Changes to a Minibinder for a Corynebacterium Pentapeptide Repeat-Containing Protein

The target is a pentapeptide repeat-containing protein from Corynebacterium, and the binder is a 71-residue minibinder.

Target sequence: MFTPDTPTTNSSTDKPDPSIPELPFKDFDLKEQNLSGLWLNCANFSGANLEGADLSNAVLIKAKFNGANLKNADLRYANLELAQLGGADLRNADLREANLLGTPTDLSTFENANLQGTILPEDNLALTQQQKQHLQDLGAIFAKKEDTEP

Starting binder sequence: EEEKEELEKELLKRMISVLRAARKRLDPKTYRKILNQFVREFREYIKESDDEDDDEDEDELIAQFEKVDKE

Predicted starting complex, target first:
């Protein structure tokens, strides 16, 4: 993005999606804070401490949680579509009914998390069939984005 | 230029909305840290256009953060 070398606009739209600035929470200490229901799309929680935080019903589309501490966090009904969870610690988090479509995940992300009703991406190549079945036994639902991608 | 200005207004709106909703929910120290960070990051964001003629618009936009803090 810092180099305007080649135009990507030929016969289609003149530019890709604009870069939406991030809400800056990097490395913040938000332990046990009540963030429920907040509109936090594109928020950057990388490295943040959200242990025990209440993020229930939060709208977190495209939010970054890389390396964040989400142990025991309440993420019930959160919309985490297209979020980034690389390196996040979700041990014992409550993800019931959360939407993680388009969010890359692996099994270690969800150790001891409550996945009842959690929507996970069907085409996640990081999971074996046995791992998918295990998450389904815990109540997770694997779905794919329909024909449209955000 | 108009695209950048619209993005600036959208970011400001989102930051203010978050601050208003969070003010009564977070402890005061955490709220203050978020407010200060939002102001810092917003200043950096609007400064990217680096237009000296727009300093008055910048001050007006930043003042909206102070209004939330005084509520």
């Amino acid at each position: 993005m810092f180099t305007p070398d080649t135009p990507t606009t030929n016969s289609s739209t003149d530019k890709p999606d604009p870069s939406i600035p991030e809400l800056p929470f990097k490395d913040f200490d938000l332990k046990e804070q009540n963030l429920s229901g907040l509109w936090l799309n594109c928020a950057n929680f990388s490295g943040a401490n959200l242990e025990g935080a209440d993020l229930s019903n939060a709208v977190l589309i495209k939010a970054k949680f890389n390396g964040a501490n989400l142990k025991n966090a309440d993420l019930r009904y959160a919309n985490l579509e297209l979020a980034q969870l690389g390196g996040a610690d979700l041990r014992n988090a409550d993800l019931r009914e959360a939407n993680l479509l388009g969010t890359p995940t692996d099994l270690s992300t969800f150790e001891n998390a409550n996945l009842q009703g959690t929507i996970l991406p069907e085409d996640n190549l990081a999971l074996t069939q046995q791992q998918k079945q295990h998450l389904q036994d815990l109540g997770a639902i694997f779905a794919k984005k329909e024909d449209t991608e955000p | 230029e108009e695209e950048k200005e619209e993005l600036e207004k959208e970011l400001l709106k989102r930051m203010i909305s978050v601050l208003r909703a969070a003010r009564k929910r977070l402890d005061p120290k955490t709220y203050r840290k978020i407010l200060n960070q939002f102001v810092r990051e917003f200043r950096e964001y609007i400064k990217e256009s680096d237009d000296e003629d727009d300093d008055e618009d910048e001050d007006e936009l930043i003042a909206q953060f102070e209004k939330v803090d005084k509520e």

The structures and binding effects described here were all computed; none was measured in an experiment.

The first variant carried L26H, in the loop between the binder's first two helices. The change was predicted to impair binding severely, so the working design kept L26. That leucine had packed against the target's Q33, whereas with H26 the modelling found no reliable placement of the binder. A likely reason is that histidine is more polar than the greasy side chain it replaced.

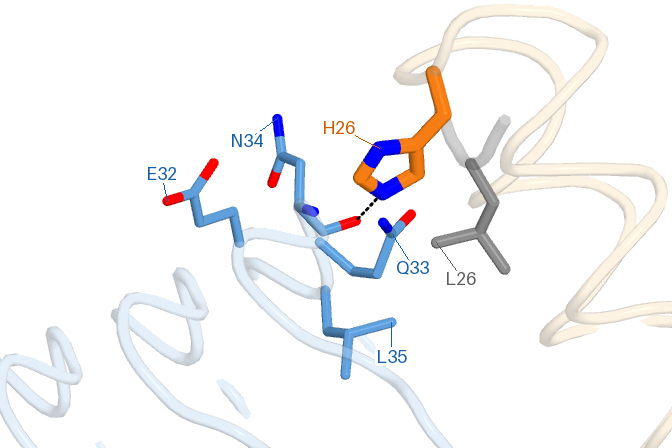
Close-up of L26H, with the old side chain in gray, the new one in orange and target residues E32, Q33, N34 and L35 in blue. These views use one predicted model apiece and draw its polar contacts as dashes; the text counts only contacts that most of the models share.

Next came K33E, on the binder's second helix. The modelled interaction got weaker, and K33 stayed. Both the lysine and the glutamate lay against the target's F28, so the contacts alone do not explain the loss. Charge may: acidic residues D27 and D29 flank F28 in the target, and a glutamate would be expected to suit them less well than a lysine.

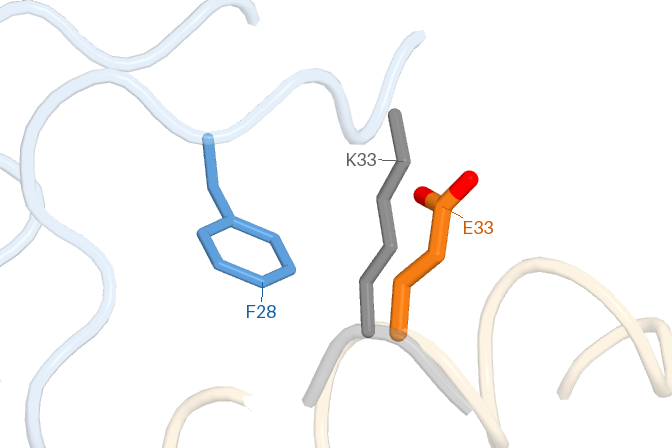
Close-up of K33E beside target residue F28.

The variant M15S/D27S changed helix 1 and the loop after it. It was predicted to destabilize the complex badly and was set aside. In the working design, M15 packed on the target's P24, while D27 bonded to the target's Q33 through both its backbone and its side chain. No dependable pose emerged for the variant. Serine is small and polar, a poor substitute for methionine's greasy bulk, but the pair cannot be untangled here.

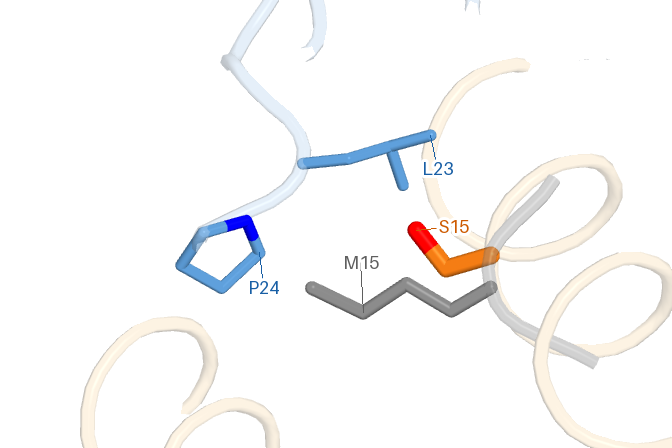
Close-up of M15S, laid onto the earlier design's pose, with target residues L23 and P24.

L11Y then altered helix 1, and this change was predicted to improve binding, so Y11 entered the working design. L11 had packed on the target's P21. Y11 kept that contact and added a side-chain hydrogen bond to the backbone of the target's E22. The binder also shifted in its modelled pose, and L26 lost its contact with Q33. The gain probably reflects tyrosine's ability to pack and hydrogen-bond at once.

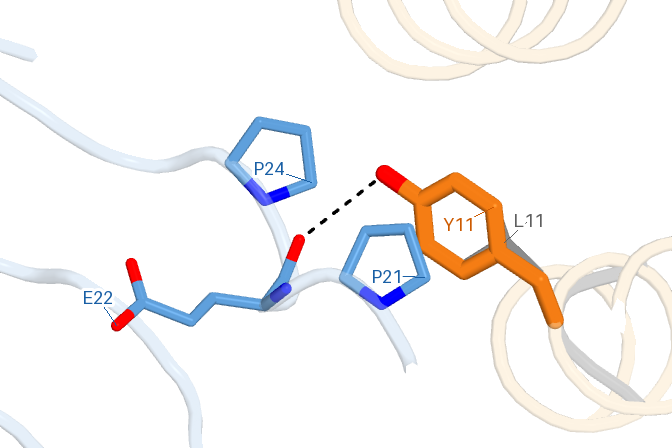
Close-up of L11Y, with the old binder laid onto the new pose and target residues P21, E22 and P24 shown.

With Y11 in place, R25Q/Q37R/F38L was tried, and the modelled interaction became much weaker. The working design was unchanged. Q25 still reached the target's N34 and S36, and R37 gained a side-chain hydrogen bond to the backbone of K26 while giving up P24. F38 had packed on the target's L23, P24 and F25; L38 kept only P24. Losing an aromatic ring there may have hurt, though three changes came together.

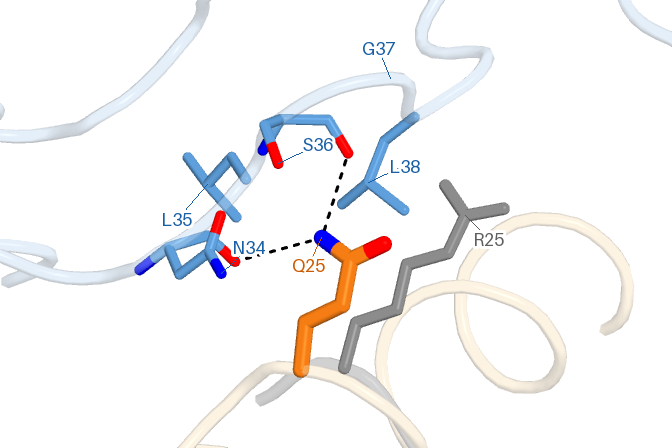
Close-up of R25Q with target residues N34, L35, S36, G37 and L38.

R14L/L26Y/D27L followed, and it too was predicted to impair binding severely, leaving the working design as it was. R14 had packed on the target's L23 and hydrogen-bonded through its side chain to the backbone of N41. L26 now touched the target's L35, and D27 bonded to Q33. The variant had no trustworthy pose to compare. Leucine at position 14 cannot replace arginine's side-chain hydrogen bond, but that is only one of three possible causes.

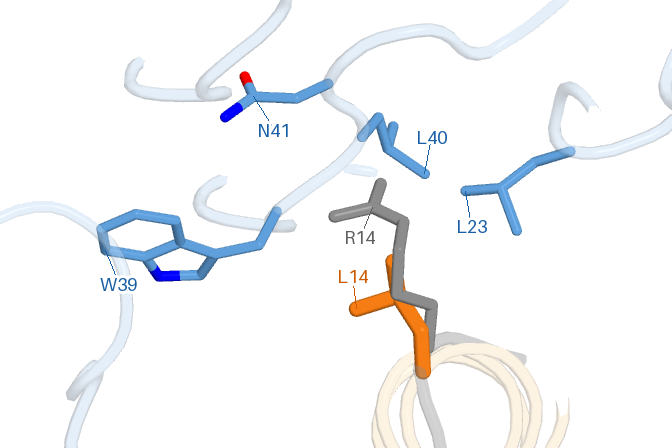
Close-up of R14L, laid onto the earlier design's pose, with target residues L23, W39, L40 and N41.

R25K/Q37R was predicted to stabilize the complex, and both changes were carried forward. K25 kept R25's packing on the target's N34 and its side-chain bond to the backbone of S36, and added a bond to the side chain of S36. On helix 2, Q37 had only packed on P24 and F28; R37 did that and also hydrogen-bonded to the backbones of P24 and K26. The added polar contacts plausibly helped, but the two changes cannot be credited separately.

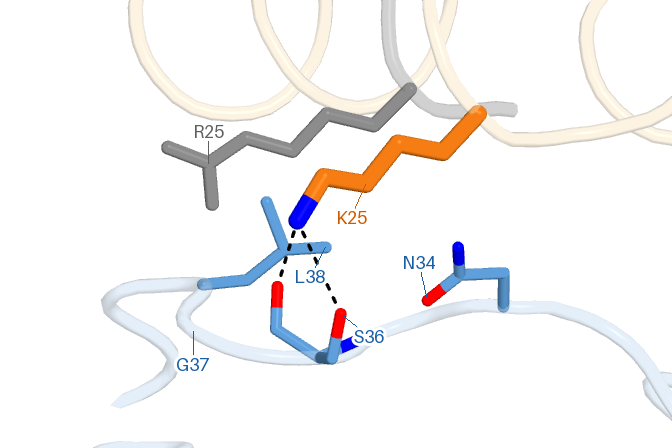
Close-up of R25K with target residues N34, S36, G37 and L38.

Y45F, near the end of helix 2, left the predicted binding about the same, and Y45 was retained. Both side chains packed on the target's P21. The two differ only by a hydroxyl group, and since Y45 made no hydrogen bond to the target, there was probably little to lose.

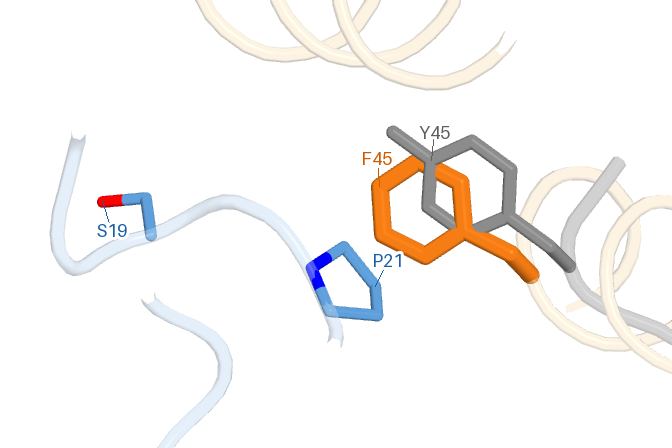
Close-up of Y45F with target residues S19 and P21.

The variant T30V/D50Y made no clear difference to the modelled interaction either, so neither change was kept. On helix 2, V30 packed on the target's Q33 just as T30 had. Position 50, in a loop, had no steady contact with the target before or after. Nearby, L26 lost its contact with L35 and D27 its side-chain bond to Q33, apparently without much cost.

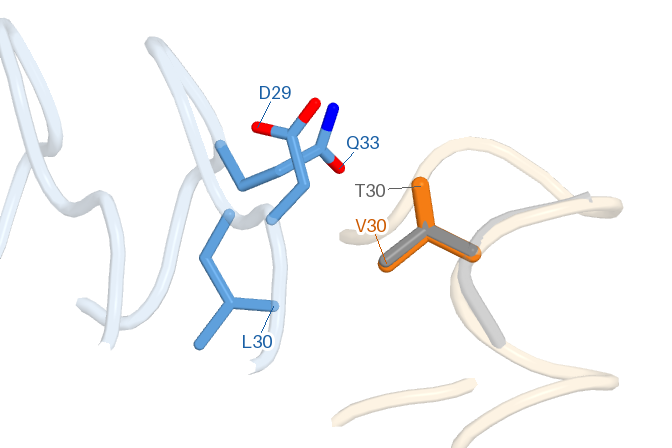
Close-up of T30V with target residues D29, L30 and Q33.

I34L/Y45F/K47E touched three positions on helix 2 and was predicted to bind about as well as the working design, which stayed as it was. L34 packed on the target's F25 and F28, as I34 had, and F45 again lay on P21. Position 47 had no steady contact in either version. Isoleucine and leucine are similar in size and greasiness, which fits the flat result.

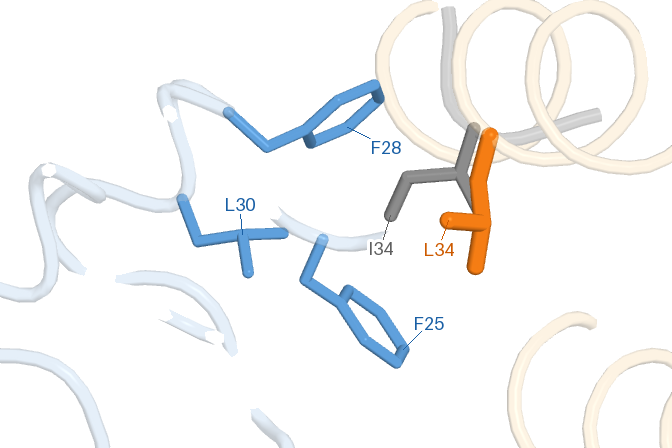
Close-up of I34L with target residues F25, F28 and L30.

In E1S/T30V/Y45F, two familiar changes joined one at the binder's first residue. This combination was predicted to improve binding, and all three changes entered the working design. The contacts do not show why: V30 still packed on the target's Q33, F45 still packed on P21, and position 1 had no steady contact either way. L26 even lost L35, and D27 its side-chain bond to Q33. The benefit belongs to the set, not to any one member.

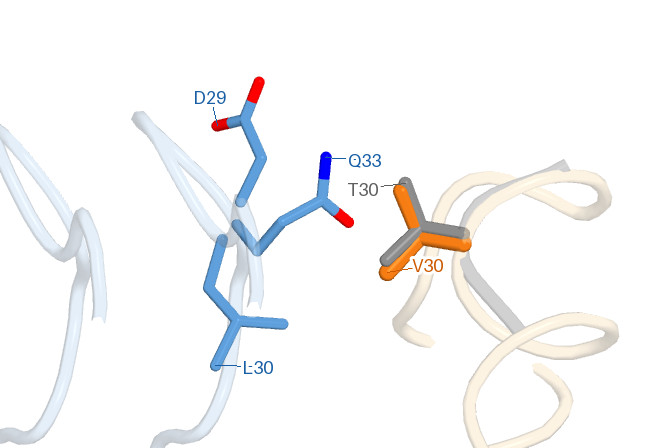
Close-up of T30V with target residues D29, L30 and Q33.

I34L/F38L/L61Q weakened the modelled interaction and was not adopted. L34 kept the target's F25 and F28, and position 61, on helix 3, had no steady contact before or after. F38, however, had packed on L23, P24 and F25, while L38 held only P24. D27 regained contacts with Q33, which did not make up the difference. The smaller, non-aromatic side chain at 38 is the likeliest cause, though not an isolated one.

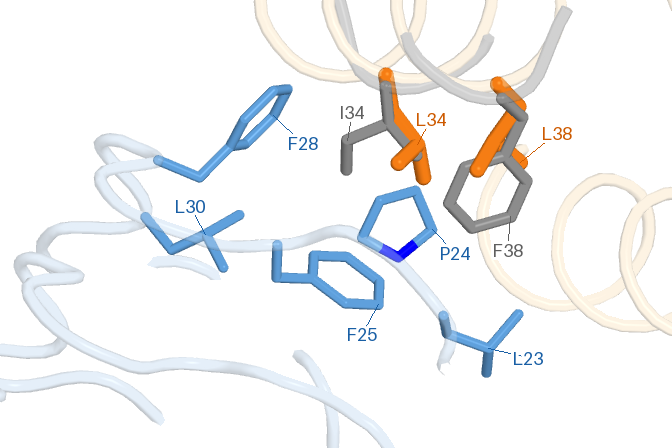
Close-up of I34L and F38L with target residues L23, P24, F25, F28 and L30.

For E2K/D27S/E58D, predicted binding was essentially unchanged, and the working design stood. Positions 2 and 58 had no steady contact with the target in either version. At position 27, the binder's backbone hydrogen bond to the target's Q33 survived the switch to serine. Because that bond does not come from the side chain, the change was probably easy to tolerate.

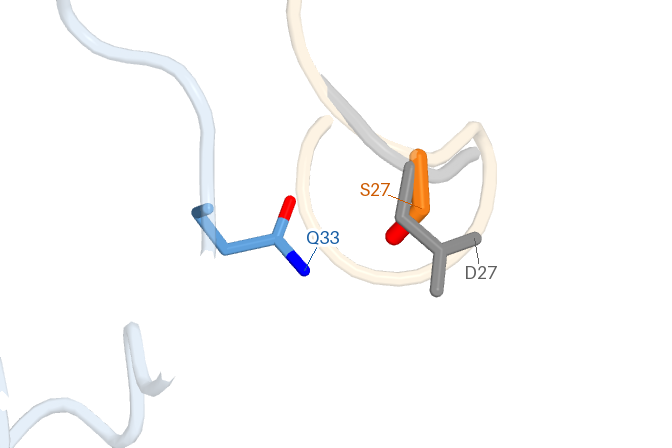
Close-up of D27S with target residue Q33.

S17N/F38L was predicted to impair binding, so S17 and F38 remained. Residue 17, on helix 1, had no steady contact with the target as serine or as asparagine. L38 again kept P24 but gave up L23 and F25. That points once more to the lost aromatic bulk at 38, although S17N cannot be ruled out.

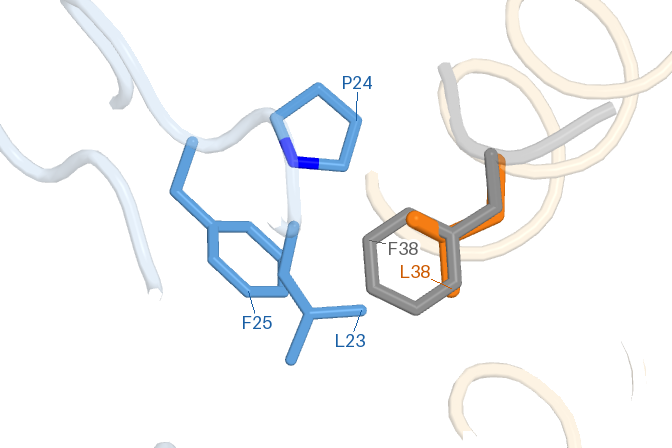
Close-up of F38L with target residues L23, P24 and F25.

L26A/F38H was predicted to destabilize the complex severely, and the working design kept both original residues. L26 had packed on the target's Q33; A26 had no steady contact. H38 touched only P24, where F38 had also covered L23 and F25, and R37 lost its bond to the backbone of P24. Greasy surface was reduced at both positions, which probably mattered, but the share due to each is unknown.

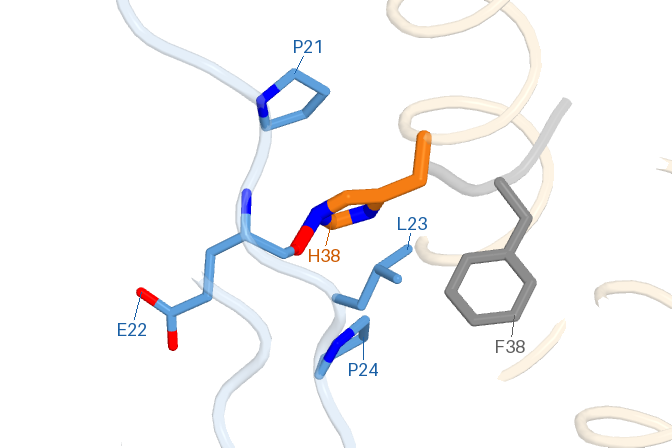
Close-up of F38H, with the old binder laid onto the new pose and target residues P21, E22, L23 and P24 shown.

I34L was then tested alone, and the modelled interaction held steady, so I34 was kept. Leucine packed on the target's F25 and F28 just as isoleucine had. One greasy side chain of similar size seems to serve here as well as the other.

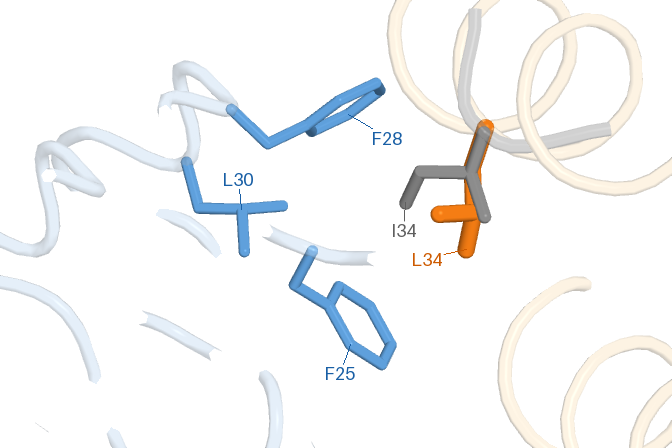
Close-up of I34L with target residues F25, F28 and L30.

K33R/F38Q made the modelled interaction much weaker, and neither change was taken up. K33 had packed on the target's F28, and F38 on L23, P24 and F25; the variant gave no pose firm enough to compare. Arginine keeps lysine's positive charge, so the more suspect change is F38Q, which puts a polar amide where a greasy ring had been. The two were not separated.

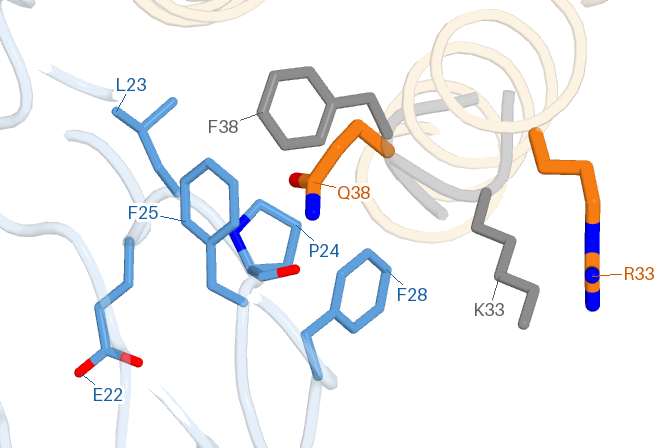
Close-up of F38Q and K33R, laid onto the earlier design's pose, with target residues E22, L23, P24, F25 and F28.

V30T/I34Q/R37Q, all on helix 2, was predicted to impair binding severely and was dropped. V30 had packed on the target's Q33, I34 on F25 and F28, and R37 on P24 and F28 with bonds to the backbones of P24 and K26. No credible pose was found for the variant. T30 and Q37 had both featured in earlier working designs, so I34Q, which sets a polar side chain against two phenylalanines, is the likelier culprit.

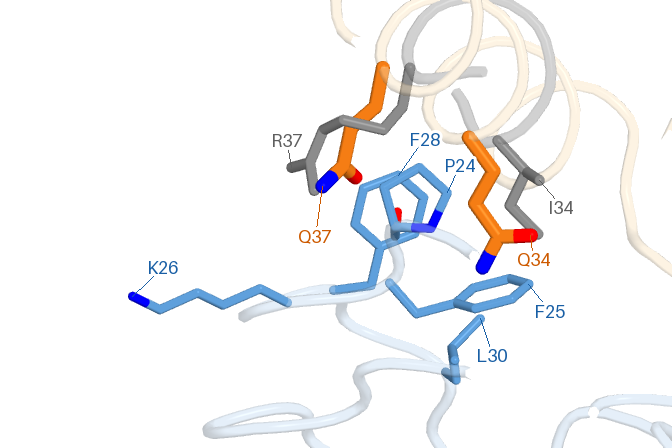
Close-up of I34Q and R37Q, laid onto the earlier design's pose, with target residues P24, F25, K26, F28 and L30.

A21L/K25Y returned to helix 1 and was predicted to destabilize the complex by a wide margin, so A21 and K25 stayed. L21 packed on the target's L38, which A21 had scarcely reached, and L26 gained L35. But Y25 made only slight contact with N34 and lost K25's hydrogen bonds to S36. Those lost polar contacts may have outweighed the added greasy ones, though the changes were made together.

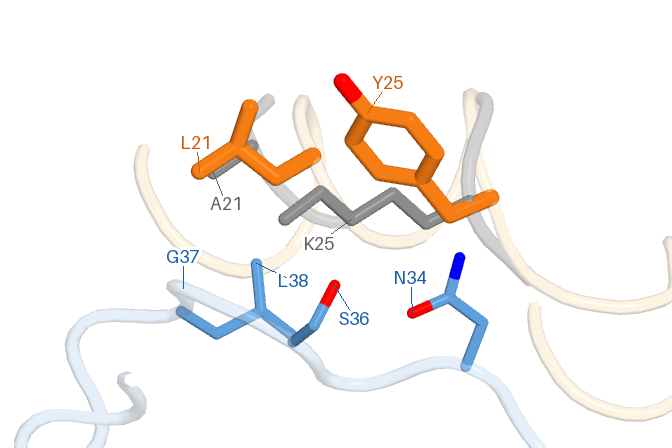
Close-up of K25Y and A21L with target residues N34, S36, G37 and L38.

The best design overall was therefore the one that gained E1S/T30V/Y45F on top of L11Y and R25K/Q37R. Its predicted binding is far stronger than the starting design's.

Final binder sequence: SEEKEELEKEYLKRMISVLRAARKKLDPKVYRKILNRFVREFREFIKESDDEDDDEDEDELIAQFEKVDKE

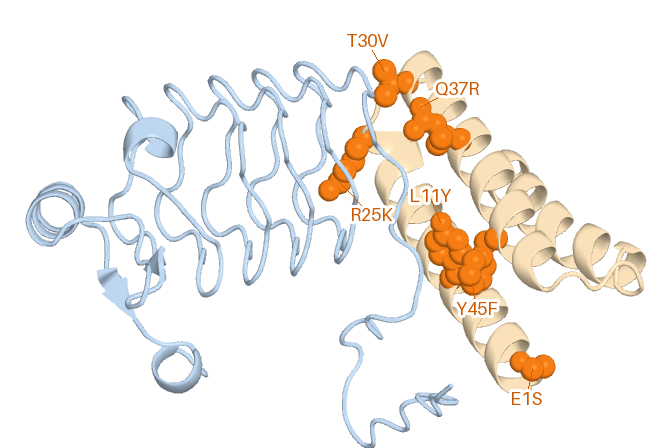
The whole final complex, with the target in pale blue, the binder in pale orange and the side chains that differ from the start as orange spheres.

What this target seems to want is a greasy core with polar contacts around it. The core is formed by the binder's F38, I34 and M15, which meet the target's L23, P24, F25 and F28. The predictions favor phenylalanine at 38: leucine, histidine and glutamine all came with losses, though always alongside other changes. Position 34 accepts isoleucine or leucine, while glutamine there is suspect. Serine at 15 is a risk, seen only in a pair.

At position 11, tyrosine is favored because it packs on P21 and bonds to the backbone of E22. Position 45 needs only an aromatic ring against P21, and position 30 takes threonine or valine against Q33.

Around the core, the predictions favor long side chains that can hydrogen-bond: lysine at 25, reaching S36, and arginine at 37, reaching the backbones of P24 and K26. They were adopted as a pair, so their separate worth is unknown. R14, bonded to the backbone of N41, is worth keeping, though its one replacement came in a group. At 33, lysine is favored over glutamate.

In the loop, L26 is best left alone: histidine did badly by itself, and tyrosine and alanine did badly in company. Position 27 can probably be serine, provided its backbone bond to Q33 survives. Above all, the predictions advise against placing polar side chains on the greasy patch or giving up the hydrogen bonds at its edge for extra packing.